# Editing a minibinder against a Streptomyces DUF7739 protein

A tryptophan, set beside a glutamate on one of the target's helices, is the most distinctive residue of this site. Nearby, a short strand of threonine, arginine and serine runs into another helix. The target is a DUF7739 domain-containing protein from Streptomyces, and the sequence used here may be a single domain of it.

Target sequence: MTTGIRISHSTGQTRSALTISNLGQQLAHVLPARDWRKIQHLFGGRFADIAHIPSREAGKIADILCKAAGDRRMPSEWADLARLFADAGHRAARSGQTWTWE

Starting design, a helical minibinder of 82 residues: MSPAEALREFNKRMLELDALFYAVVAQLRRARGGDEEVERRLRRAAREFVRLLERLQRMFYRDPERFFREARRVIERLKRLL

Every structure and every verdict on binding below comes from prediction, and none has been measured.

In the starting model, the binder's first helix sets N11 and L15 against that tryptophan and glutamate, target W78 and E77. Farther along, binder D18 and Y22 meet the strand around target R15 and S16. From the second helix, binder R43 and A46 reach target T3, and binder L53 reaches target L18. Each step edits the baseline, the best design so far, and is judged against it.

## The end of the target strand

Step 1 is D18L. Binder D18 lies against target R15 and S16, with hydrogen bonds to the S16 backbone and to the side chains of target S16 and T19. The edit is predicted to destabilize the complex severely, and the variant cannot be placed reliably on the target. Leucine is close to aspartate in shape, but its side chain forms no hydrogen bonds, so it probably leaves those polar groups without a partner.

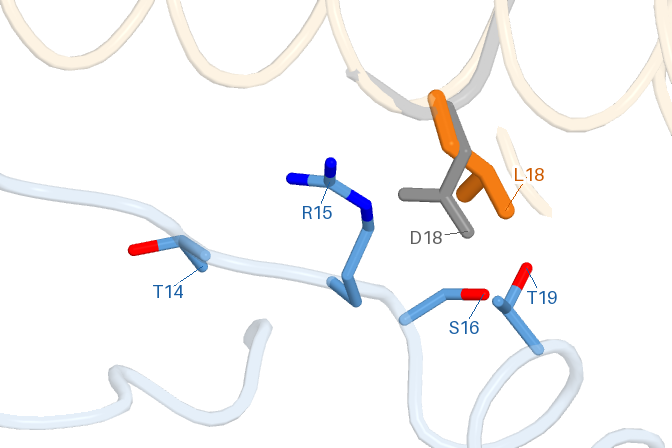
Binder edit D18L laid onto the baseline pose, with the old side chain in gray, the new one in orange and target T14, R15, S16 and T19 in blue. Dashes in these pictures mark polar contacts in a single prediction; the text goes by what most predictions agree on, which may be fewer bonds.

Step 2, D18Q, offers an amide to the aspartate's partners, target S16 and T19. The modelled interface deteriorates sharply, leaving no trustworthy arrangement of the two chains. Glutamine can form hydrogen bonds but is longer and neutral, which suggests that reach or charge matters as well as polarity.

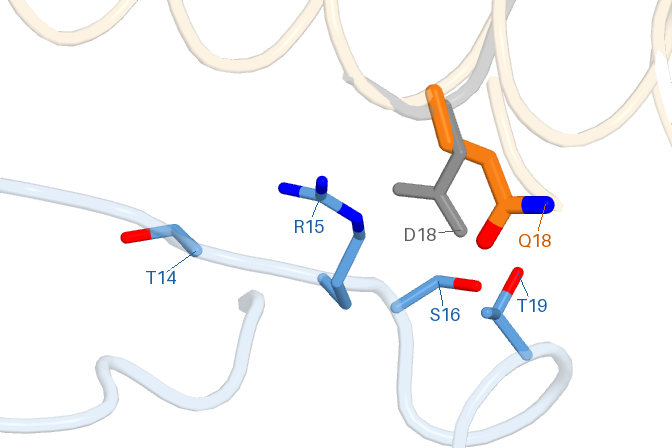
Binder edit D18Q superimposed on the baseline pose beside target T14, R15, S16 and T19.

## Target L18 and R15

Step 3, L53V, shortens the second-helix leucine that rests against target L18. This variant underperforms in silico. V53 holds no consistent contact with the target, binder N11 loses target W78, and binder Y22 loses its hydrogen bond to the backbone of target G4. Meanwhile, binder R47 and V50 pick up target M1. The smaller side chain may let the binder shift into a poorer position, and the starting design remains the baseline.

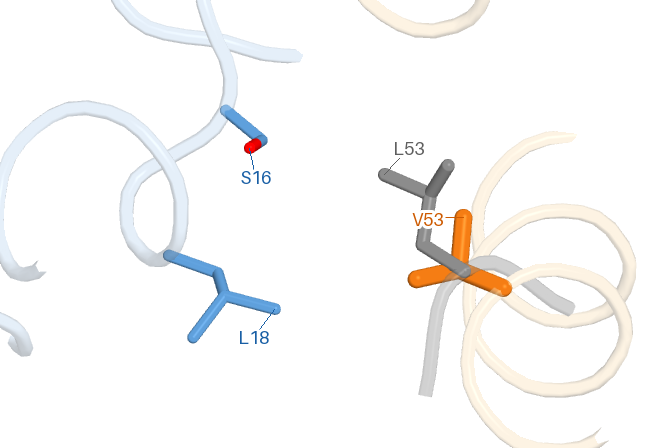
Binder edit L53V with target S16 and L18.

Step 4 is A19R, at a first-helix alanine that only grazes target R15. The edit is predicted to improve binding and joins the baseline. R19 now lies against target R15. Despite their like charges, arginines can stack their flat guanidinium groups or align their aliphatic stems, and such added contact plausibly accounts for the gain.

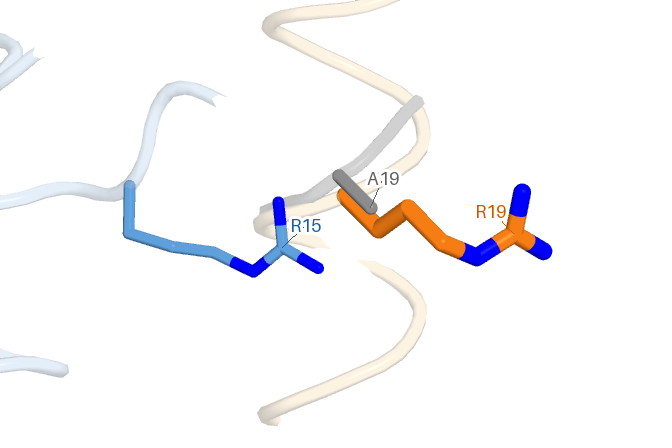
Binder edit A19R next to target R15.

## The tryptophan patch and the target's N-terminus

In step 5, L15E puts an acid in place of the leucine nestled against target E77 and W78. Binding is predicted to be badly impaired, and the model settles on no dependable pose. A carboxylate here would remove nonpolar cover from the tryptophan and could also repel target E77.

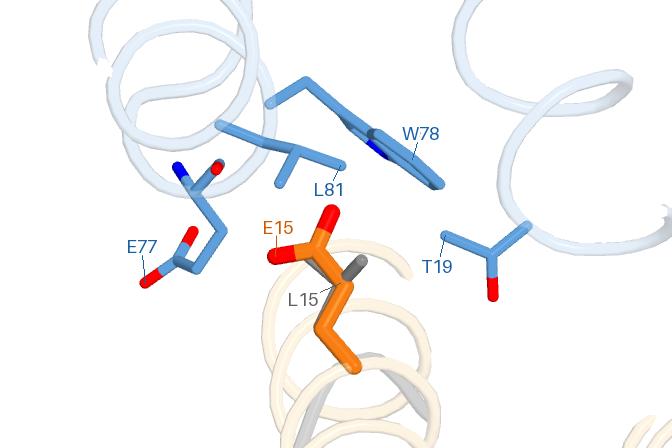
Binder edit L15E overlaid on the baseline pose, with target T19, E77, W78 and L81.

Step 6, R43K, exchanges a second-helix arginine that, in the current baseline, just brushes target T3. The modelled interface is essentially as good as before, and the baseline keeps R43. K43 contacts target T2 instead, so either long, basic side chain seems acceptable at this edge.

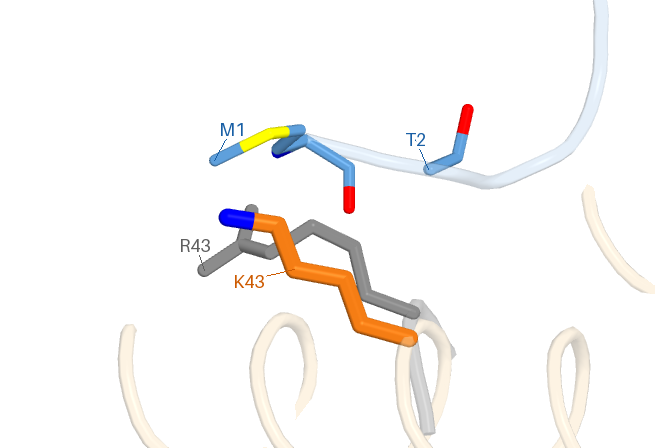
Binder edit R43K near target M1 and T2.

## Along the target strand

Step 7 is Y22E. In the baseline, binder Y22 spreads across target G4, T14, R15 and S16 and hydrogen-bonds to the backbone of target T3 and G4. The variant underperforms by a wide margin in silico, with its placement left uncertain. Glutamate lacks the broad ring that probably seats this part of the helix on the strand.

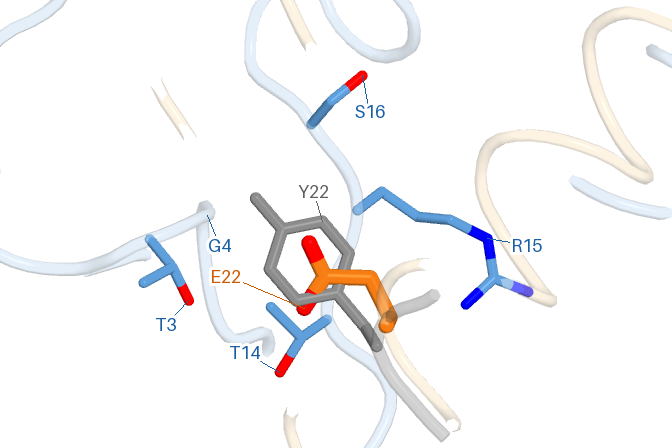
Binder edit Y22E among target T3, G4, T14, R15 and S16.

With D18G, step 8 removes the side chain that bonds to target S16 and T19. A large destabilization of the complex is predicted, and no credible pose emerges. The missing hydrogen bonds are a likely cause, perhaps compounded by glycine loosening the helix.

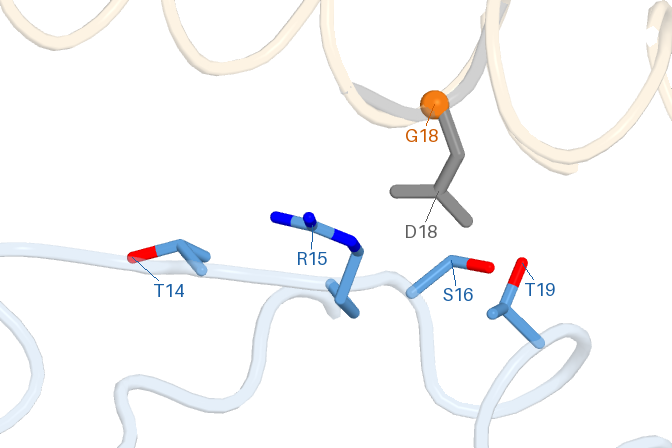
Binder edit D18G mapped onto the baseline pose, with target T14, R15, S16 and T19.

Step 9, R19N, replaces the binder arginine lying along target R15. The modelled interface deteriorates greatly, and new contacts cannot be read with confidence. Lost contact alone seems an incomplete explanation, since the starting design docks with only alanine here. Asparagine is a much poorer helix former than alanine or arginine, which may add to the cost.

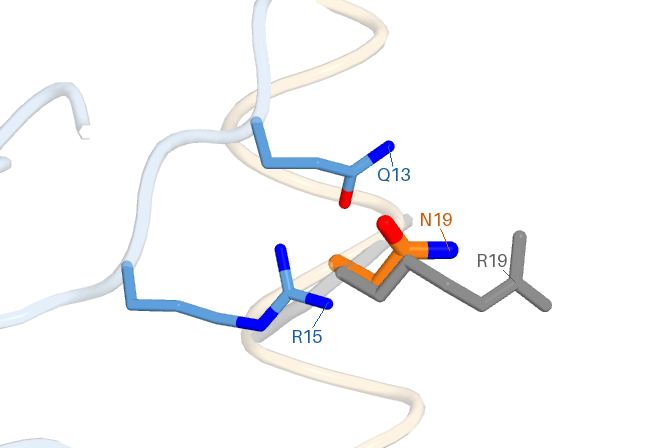
Binder edit R19N with target Q13 and R15.

Step 10, Y22S, trades the tyrosine spanning target G4 and T14 to S16 for a small hydroxyl-bearing residue. It is predicted to impair binding heavily, and the binder's position is unresolved. Together with Y22E, this suggests that a polar group cannot stand in for the ring's surface and reach.

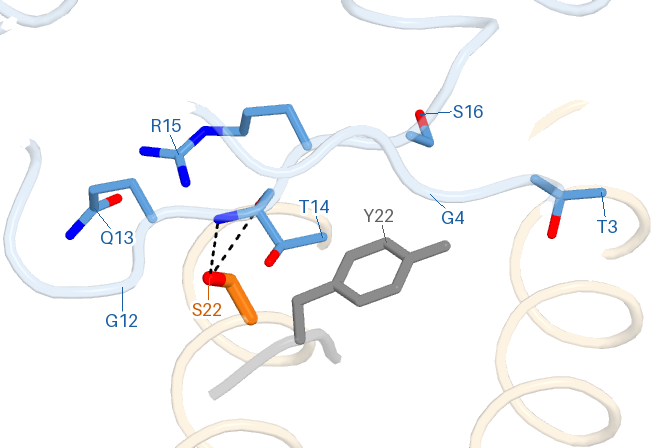
Binder edit Y22S with target T3, G4 and the stretch from G12 to S16.

In step 11, D18K reverses the charge of the residue that touches target R15 and bonds to target S16 and T19. The complex is predicted to be strongly destabilized, with no convincing docking geometry. Lysine cannot accept hydrogen bonds as aspartate does, and its long, positive side chain is probably unwelcome beside target R15.

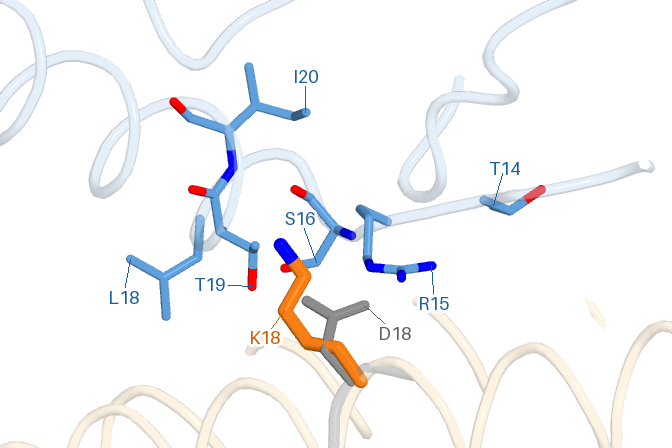
Binder edit D18K laid onto the baseline pose, with target T14, R15, S16, L18, T19 and I20.

## From target T19 to E77 and W78

Step 12, L15F, puts an aromatic ring where leucine meets target E77 and W78. In silico it underperforms drastically and yields no reliable pose. Hydrophobic character alone appears insufficient, and the larger, rigid ring may not fit the space that leucine occupies.

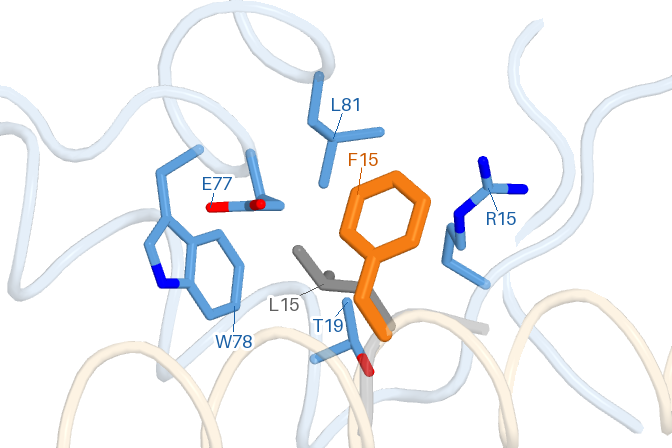
Binder edit L15F with target R15, T19, E77, W78 and L81.

Step 13 is D18P, again at the aspartate bonded to target S16 and T19. The modelled interface deteriorates steeply, and the chains find no well-defined fit. Proline may distort the helix, but every replacement tried here fares very poorly, so the shared cause is most likely the loss of aspartate's short, hydrogen-bonding carboxylate.

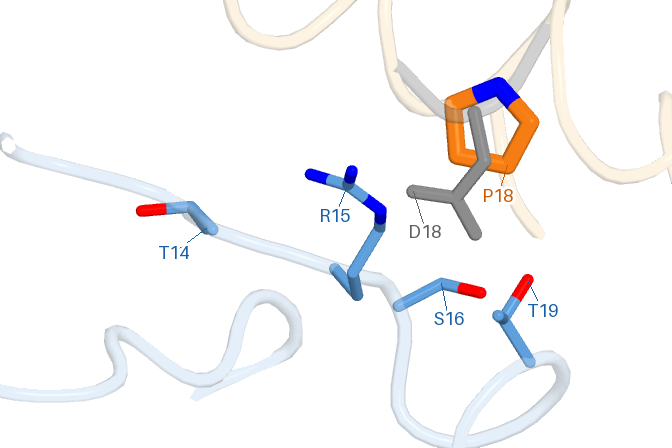
Binder edit D18P superimposed on the baseline pose near target T14, R15, S16 and T19.

Step 14, L15P, brings proline to the leucine's place against target E77 and W78. The edit is predicted to impair binding severely, leaving the pose in doubt. Proline lacks both leucine's reach and the backbone NH that a helix uses, so packing and local structure may suffer together.

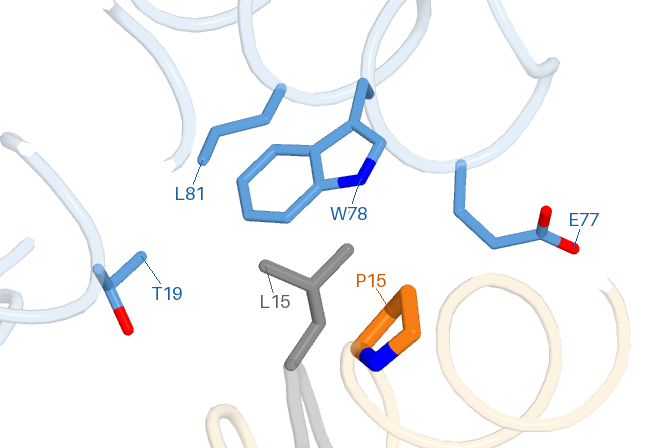
Binder edit L15P overlaid on the baseline pose beside target T19, E77, W78 and L81.

Step 15 is K12N, at a first-helix lysine that leans on target E77 in the baseline. The edit is predicted to destabilize the complex. N12 scarcely reaches the glutamate, and it probably gives up a favorable charge attraction as well. The baseline still differs from the start only by A19R.

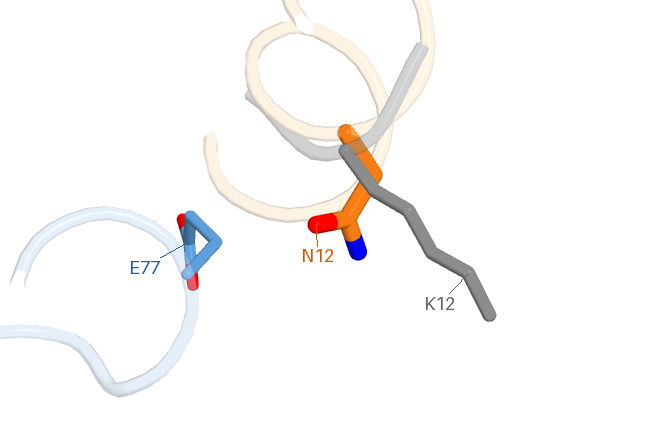
Binder edit K12N beside target E77.

## The middle of the binder's second helix

Step 16, V50Y, enlarges a valine that makes only glancing contact with target T3 and S16. The modelled interface improves greatly, and the edit is carried forward. Y50 reaches target T3, A17, L18 and R46, while binder Y22 gives up its contact with target G4 and its hydrogen bond to the target T3 backbone. The new ring seems to fill space that valine leaves open between the target's loops and helix, outweighing those losses.

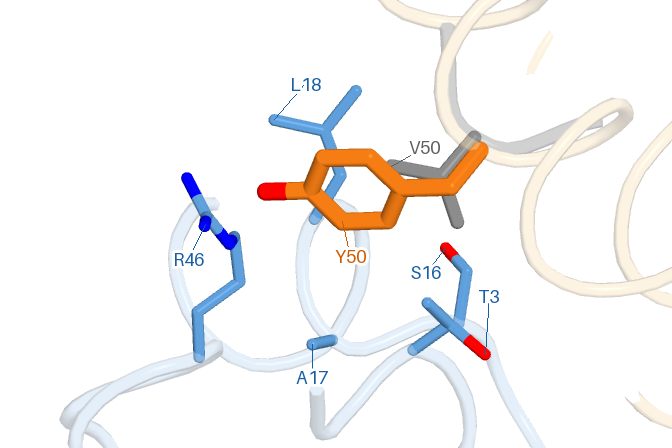
Binder edit V50Y among target T3, S16, A17, L18 and R46.

Step 17, F49H, changes the neighboring phenylalanine, which has no persistent contact with the target. The variant outperforms the baseline in silico and replaces it. H49 only skims target S16. A smaller, more polar ring may suit these surroundings, but so faint a contact does not explain the gain.

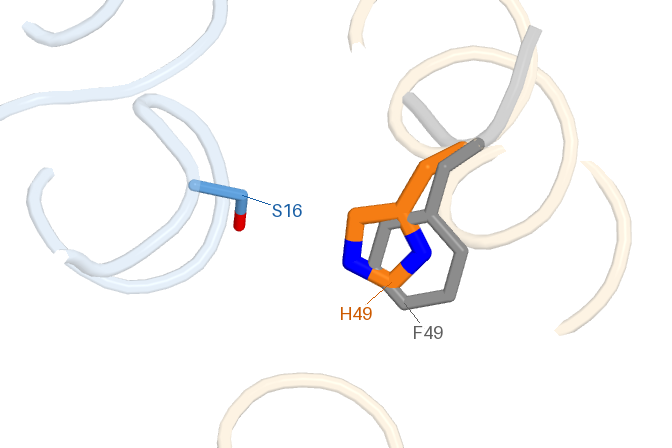
Binder edit F49H near target S16.

## The interface as a whole

The best design overall is A19R/F49H/V50Y, which far outperforms the start in silico.

Final sequence: MSPAEALREFNKRMLELDRLFYAVVAQLRRARGGDEEVERRLRRAAREHYRLLERLQRMFYRDPERFFREARRVIERLKRLL

Its interface is predicted with confidence. On the first helix, binder N11 and L15 cover target E77 and W78, and binder D18 keeps its hydrogen bonds to target S16 and T19. Binder R19 meets target R15, and binder Y22 lies across target T14 to S16. On the second helix, binder R47 touches target T3, binder Y50 spans target T3, A17 and L18, and binder Q57 hydrogen-bonds to target N22.

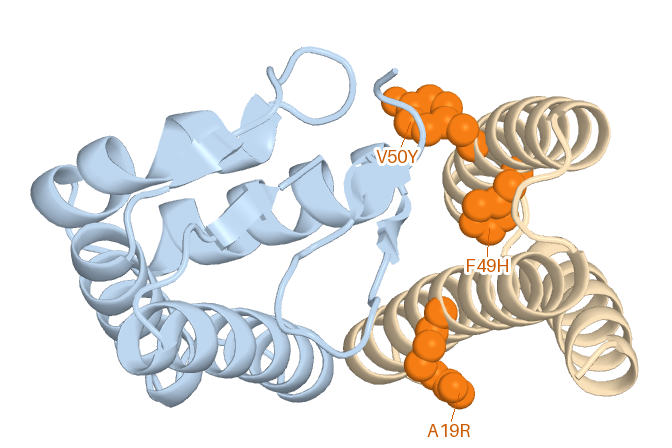
The whole final complex, with the target in pale blue, the binder in pale orange and the side chains that differ from the start as orange spheres.

For this target, the predictions favor a binder anchored by positions 15, 18 and 22: leucine against target E77 and W78, aspartate bonding to target S16 and T19, and tyrosine across the strand. They also favor a large aromatic side chain, tyrosine, at binder position 50, along with arginine at 19 beside target R15 and, for less clear reasons, histidine at 49. Lysine at binder position 12 and leucine at 53 are each preferred to the shorter residue tried, while position 43 accepts arginine or lysine.

The predictions weigh most heavily against replacing binder D18, putting an acid, a bulky ring or proline at 15, exchanging the ring at 22 for a smaller polar side chain, and placing asparagine at 19.